Side-chain preferences of a minibinder against a bacterial transcriptional regulator

The site on this target, a predicted transcriptional regulator from bacteria, posed a mixed chemical problem. Its helices presented aliphatic and aromatic side chains among threonines, lysines and glutamates, with arginines nearby, so a binder had to cover nonpolar surface while accommodating charged and polar groups. All structures and effects on binding described here were computed predictions, not measurements.

Target sequence: MNKPTEAELEILSILWKMGEASVRQVHEKLAETKDTGYTTTLKIMQIMHAKGMLSRNEQSRTHIYSPLTNQKETQKSLLKNLMSTAFGGSSKSLVIQALGEENPSQEELNEIRNFLDQLENKKS

Starting binder sequence: PPDPYAVIDDMMDEFDEANQEGDEEFLRSLDSGGSSSSGAAAEQRRTLREFDRMAEEMEREES

Predicted complex (target, then binder):
């Protein structure tokens, strides 16, 4: 594998949320936030298919793409790489940095606290 | 009826098969904002913009 580029990751994120989509559907989502062309999106998705990141269903008039790359596995790999290259392998440093910069909501803090409780759920 | 995007999709299939070299450079040029791309990647992006213009023109004429 292959670290996806920023452009590839944006498309993967859309497909993970939608399950499957045509190029036009992906383009419409990208165009909400970026000034990008339809054929640019099409080219990226064709490259991703050639690399084995997407499957393409050619049975319908409009080709439908699905992600072959698992979201959780991809996120895990990216996180591990970032920890090893920028944070010296320390998940603690990365977590502290991310929380300090994002100013999480109270709901997010509660979810994180619950997760930490699960991890600390050892000897009482 | 000829869907302009279907026409572009067919043209892009031929273009992609002929231009697989440079794909990684093309992708990376998008990450850096596209101003530092090589000649091949820059030509691909220009061609893609031309295809976009063709699709928009066909869509106007169809409506």
């Amino acid at each position: 594998m292959n670290k996806p580029t920023e452009a590839e990751l944006e498309i993967l994120s859309i497909l993970w949320k939608m399950g499957e989509a045509s190029v036009r559907q992906v383009h419409e989502k990208l165009a909400e936030t970026k000034d990008t062309g339809y054929t640019t999106t099409l080219k990226i998705m064709q490259i991703m298919h050639a690399k084995g990141m997407l499957s393409r269903n050619e049975q319908s008039r409009t080709h439908i793409y699905s992600p072959l790359t698992n979201q959780k596995e991809t996120q895990k790999s990216l996180l591990k790489n970032l920890m090893s290259t920028a944070f010296g392998g320390s998940s603690k440093s990365l977590v502290i940095q991310a929380l300090g910069e994002e100013n999480p909501s109270q709901e997010e803090l509660n979810e994180i606290r619950n997760f930490l409780d699960q991890l600390e759920n050892k000897k009482s | 009826p000829p869907d302009p995007y279907a026409v572009i999709d067919d043209m892009m299939d031929e273009f992609d098969e002929a231009n697989q070299e440079g794909d990684e450079e093309f992708l990376r040029s998008l990450d850096s904002g596209g101003s530092s791309s090589s000649g091949a990647a820059a030509e691909q992006r220009r061609t893609l913009r031309e295809f976009d213009r063709m699709a928009e023109e066909m869509e106007r004429e169809e409506s």

The 63-residue binder began with its first helix against target Tyr38, Leu42 and Gln46, its second across target Ile44 and Ile47, and its third on target Thr39. Each helix also reached target Lys43. Below, residues belong to the binder unless assigned to the target, and the baseline is the best design at the time.

Glutamate in place of Asp13 left predicted binding basically unmoved. The longer side chain in the first helix exchanged a hydrogen bond to target Gln46 for a salt bridge to target Arg56, apparently an even trade. The mutation was not kept.

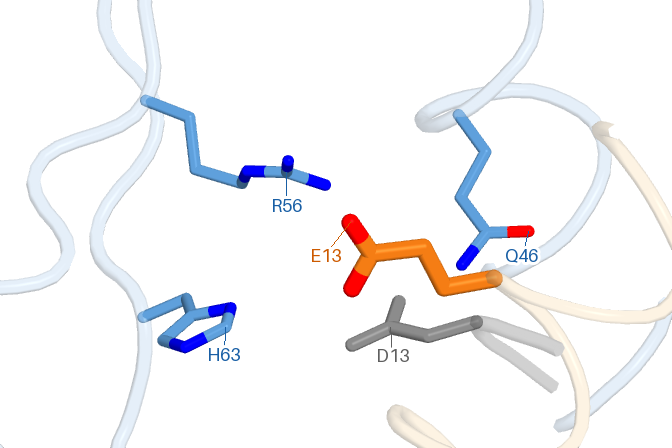
Glutamate (orange) in place of Asp13 (gray), with target Gln46, Arg56 and His63 (blue). In every panel, a dashed line is a polar contact in that particular model; only those that persist from model to model count as bonds in the text.

With aspartate in place of Ala6, the binder was predicted to track the baseline closely. Alanine, in the first helix, had no lasting target contact, whereas aspartate lay against target Arg61 and formed a salt bridge. The cost of desolvating the charges may have offset their attraction. The starting design remained the baseline.

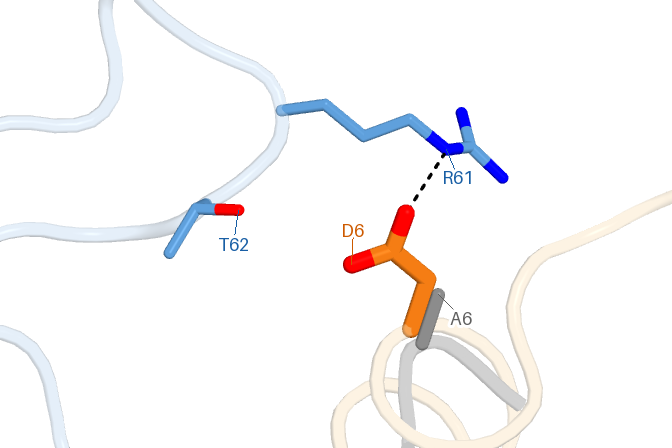
Aspartate in place of Ala6, with target Arg61 and Thr62.

Threonine in place of Asp16, alanine in place of Phe26 and valine in place of Leu27 together shifted predicted binding unfavorably. Asp16 had paired with target Lys43, while Phe26 and Leu27 in the second helix had between them covered target Ile44 and Ile47. Smaller side chains might have left this patch exposed, but the design could not be placed reliably on the target. It was set aside.

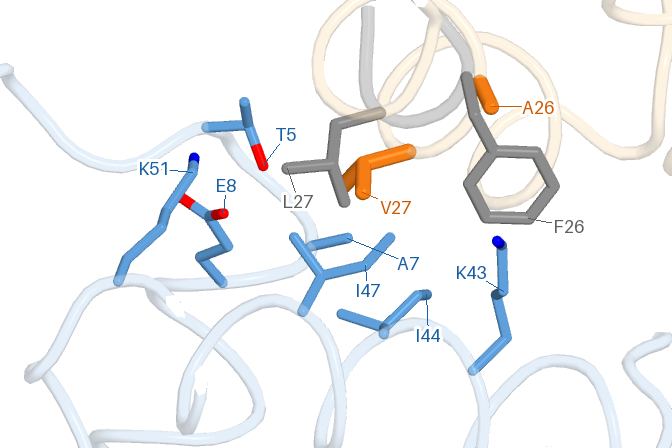
Valine in place of Leu27 and alanine in place of Phe26, with target Lys43, Ile44 and Ile47.

The binding prediction for tryptophan in place of Ile8, phenylalanine in place of Asp9 and asparagine in place of Leu27 was a loss. Ile8 had rested on target Tyr38, and Asp9 had made a hydrogen bond to it that a phenylalanine side chain could not reproduce. Asparagine also put a polar amide where leucine had met the target isoleucines. The new geometry was uncertain, no single cause could be assigned, and the baseline stood.

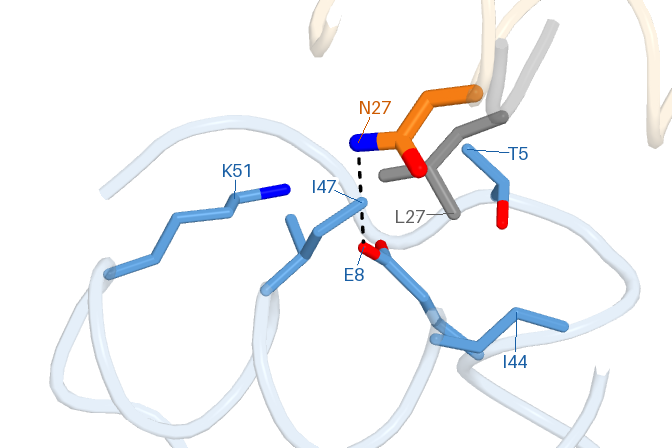
Asparagine in place of Leu27, with target Glu8, Ile44 and Ile47.

The design with histidine in place of Asp16 had a higher predicted affinity than the baseline. At this first-helix position, a salt bridge to target Lys43 became a hydrogen bond, and contact with target Gln46 persisted. Elsewhere, Met12 gained a backbone hydrogen bond with target Gln46, and Asp13 a salt bridge to target Arg56, suggesting that the helix sat better as a whole. This design became the baseline.

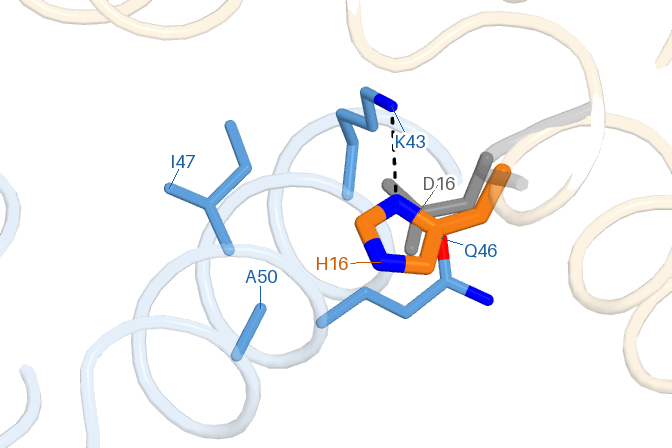
Histidine in place of Asp16, with target Lys43, Gln46, Ile47 and Ala50.

Glutamate in place of Asp9, phenylalanine in place of Leu27 and asparagine in place of Asp31 pushed predicted binding downward. Asp31 had sat near the like charge of target Glu6. Any relief from neutralizing it was perhaps outweighed by crowding at position 27 or by disturbing the hydrogen bond from position 9 to target Tyr38. No dependable model of the complex emerged, and the mutations were dropped.

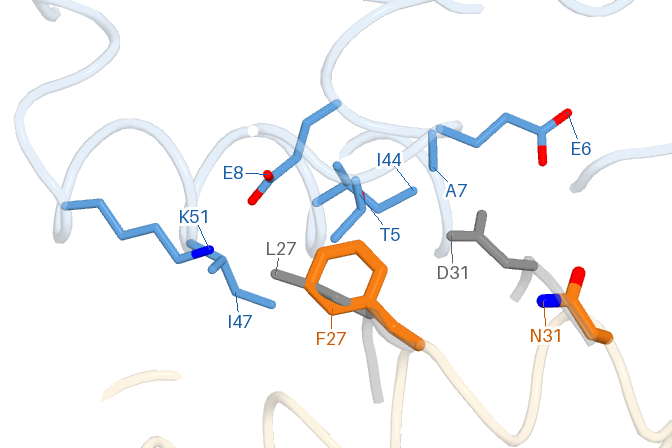
Phenylalanine in place of Leu27 and asparagine in place of Asp31, with target Glu6, Ile44 and Ile47.

With glutamate in place of Asp13, lysine in place of Ser35 and asparagine in place of Leu48, the binder was expected to underperform the baseline. Ser35 lay in a loop without stable target contact, whereas Leu48 in the third helix had pressed against target Thr39 and Lys43. Losing that nonpolar side chain was a plausible cause, although it was not tested alone and the bound arrangement was unresolved. None of these mutations was retained.

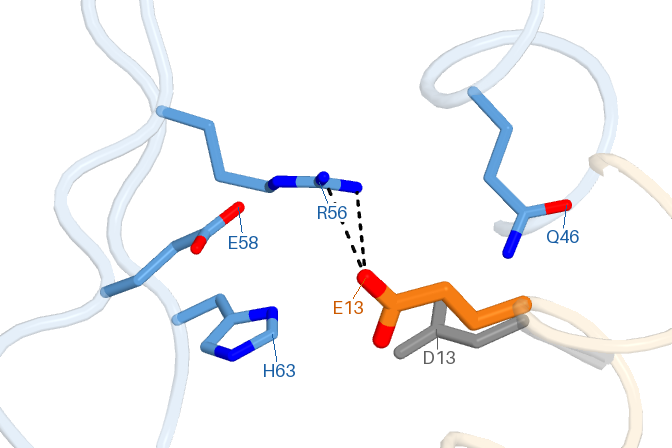
Glutamate in place of Asp13, with target Gln46, Arg56, Glu58 and His63.

Aspartate in place of Ala6, when introduced into the His16 baseline, left computed binding where it was. Unlike alanine, it formed a salt bridge with target Arg61, and Asp10 now did so too. The added ion pairs again brought no evident benefit, and the baseline was unchanged.

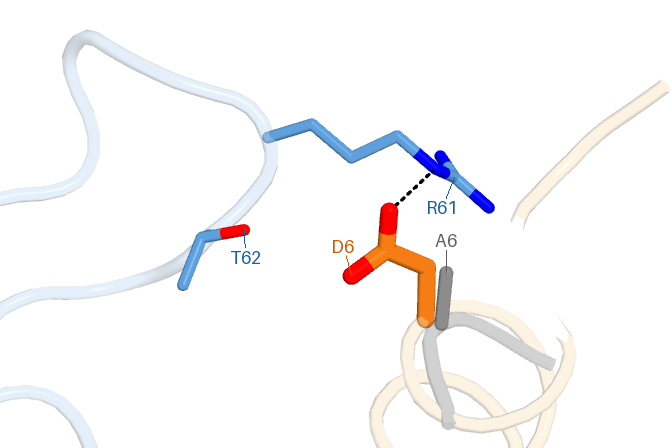
Aspartate in place of Ala6, with target Arg61 and Thr62.

The binding prediction for glutamate in place of Asp13, alone on this baseline, was no change. Aspartate already reached target Arg56, and glutamate preserved that salt bridge while giving up the hydrogen bond to target Gln46. Asp13 stayed.

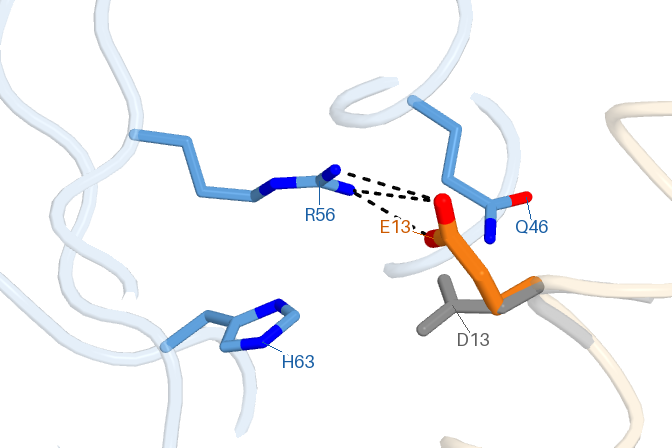
Glutamate in place of Asp13, with target Gln46, Arg56 and His63.

The design combining aspartate in place of Ala6, histidine in place of Gly22 and alanine in place of Ser29 had a higher modelled affinity than the baseline. Asp6 paired with target Arg61 and Leu27 gained contact with target Thr5, while Asp13 lost its salt bridge to target Arg56 and His16 its hydrogen bond to target Lys43. Neither loop position 22 nor second-helix position 29 engaged the target steadily, before or after. Since Asp6 alone had been neutral, the contacts did not explain the gain, though alanine's preference for helices may have contributed. All three mutations were carried forward.

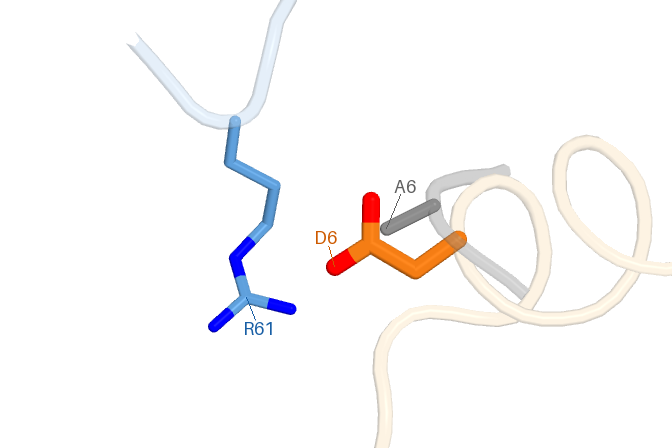
Aspartate in place of Ala6, with target Arg61.

Aspartate in place of His16, glycine in place of His22 and asparagine in place of Asp23 drove predicted binding down. Position 16 regained its salt bridge to target Lys43 but no longer touched target Ile47, and position 23 in the second helix went from a salt bridge to a hydrogen bond with the same lysine. The site may prefer the charge at 23 and a ring at 16, but the effects were not separated. The baseline was retained.

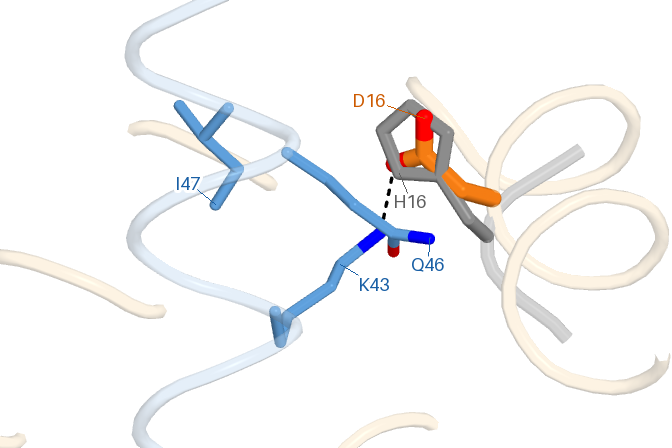
Aspartate in place of His16, with target Lys43, Gln46 and Ile47.

With glutamine in place of Asp6, asparagine in place of Met12 and tyrosine in place of Leu27, the binder was predicted to fall far short of the baseline. The mutations removed a charge facing target Arg61, shortened a nonpolar side chain that had spanned target Thr39, Leu42 and Lys43, and added bulk opposite the target isoleucines. Any of these could have mattered, and the new contacts could not be modelled with confidence. The design was discarded.

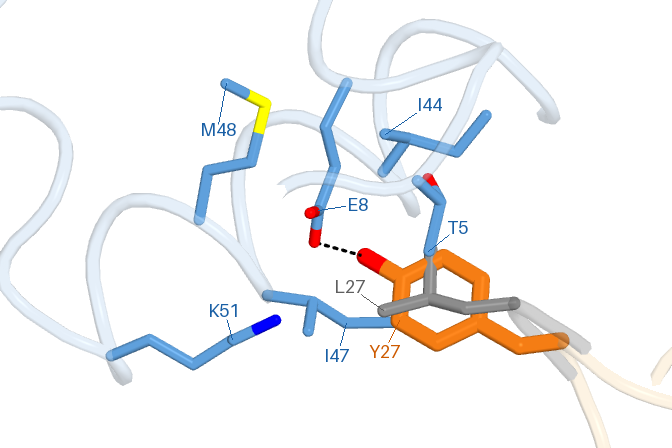
Tyrosine in place of Leu27, with target Thr5, Glu8, Ile44 and Ile47.

Leucine in place of Ala55 shifted predicted binding favorably. Alanine in the third helix had made no consistent target contact, but leucine reached target Tyr38. Covering more of that aromatic side chain probably accounted for the gain, which came despite the loss of a salt bridge between Asp3 and target Arg24. Leu55 joined the baseline.

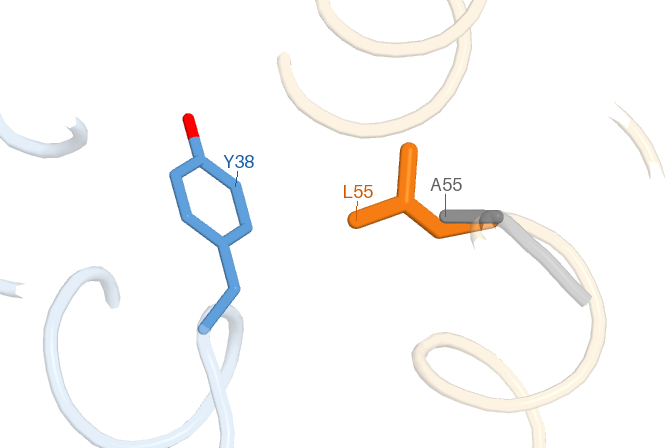
Leucine in place of Ala55, with target Tyr38.

The binding prediction for glutamate in place of Asp13, valine in place of Leu30 and glutamine in place of Ser63 was a gain. Position 13 traded its hydrogen bond to target Gln46 for a salt bridge to target Arg56. Valine in the second helix kept contact with target Ile44 but not Thr40, and the terminal residue had no steady partner in either form. These contacts did not single out a cause, particularly as Glu13 alone had been neutral earlier. All three mutations were kept.

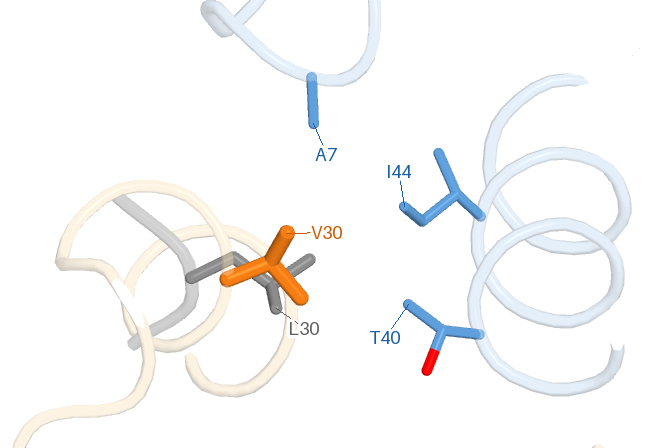
Valine in place of Leu30, with target Ala7, Thr40 and Ile44.

The design with asparagine in place of Ser32 had about the same predicted affinity as the baseline. Neither side chain at this second-helix position made lasting contact with the target, and the mutation was not adopted.

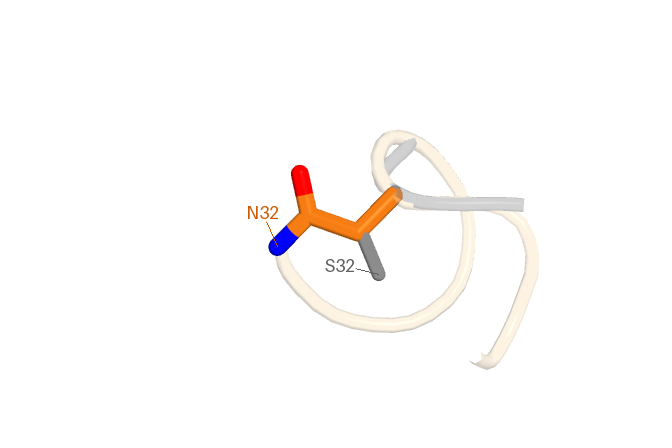
Asparagine in place of Ser32, with no target residue near enough to show.

Alanine in place of Asp6, arginine in place of Glu13 and arginine in place of Gln44 lowered predicted binding. Positions 6 and 10 lost their salt bridges to target Arg61, and position 13 lost its own to target Arg56, only grazing target Gln46 and His63. Position 44 in the third helix gave up a marginal contact with target Lys43. A more positive binder plausibly suited these basic residues less well, and the mutations were rejected.

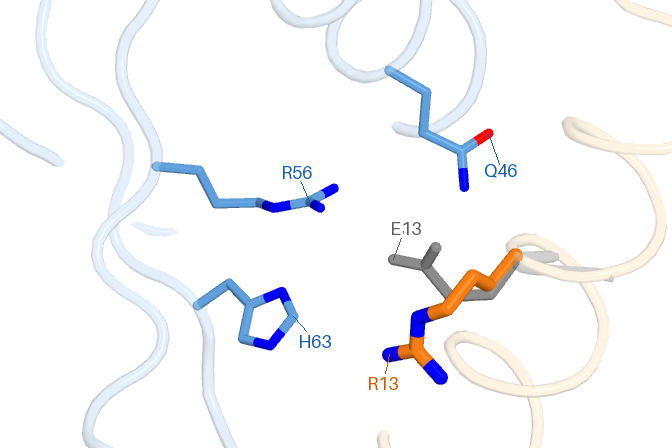
Arginine in place of Glu13, with target Gln46, Arg56 and His63.

The best design overall therefore carried Asp6, Glu13, His16, His22, Ala29, Val30, Leu55 and Gln63. It was predicted to bind far better than the starting binder, with a confidently modelled interface.

Final binder sequence: PPDPYDVIDDMMEEFHEANQEHDEEFLRAVDSGGSSSSGAAAEQRRTLREFDRMLEEMEREEQ

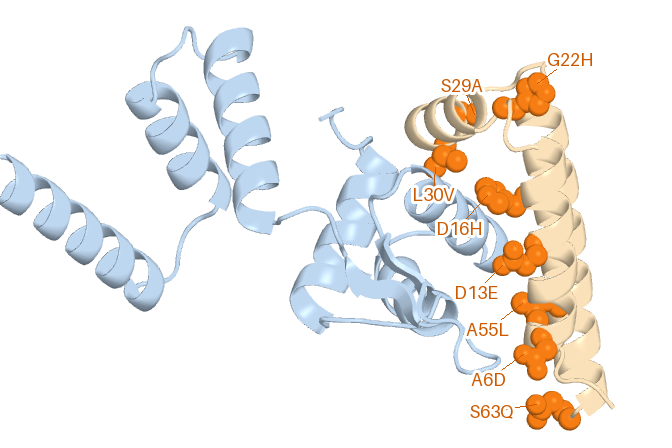
The final complex, with the target in pale blue, the binder in pale orange and side chains that differ from the start as orange spheres.

The predictions favored a nonpolar center bordered by acidic residues. In the best design, Tyr5, Ile8 and Leu55 covered target Tyr38; Met12, Leu48 and Phe51 met target Thr39; and Leu27 and Val30 lay on target Ile44. Asp9 and Asp52 supplied hydrogen bonds around target Tyr38 and Thr39, while His16, Asp23 and Phe26 surrounded target Lys43. Histidine at 16 and leucine at 55 had the clearest support, each improving predicted binding on its own. Acids at 6, 10 and 13 complemented target Arg61 and Arg56, although adding a salt bridge was not sufficient by itself. The predictions disfavored designs that replaced Leu27 with a smaller, polar or aromatic residue, put asparagine at 12, 23 or 48, replaced Asp9, or placed arginine at 13, though each of these was examined only alongside other mutations.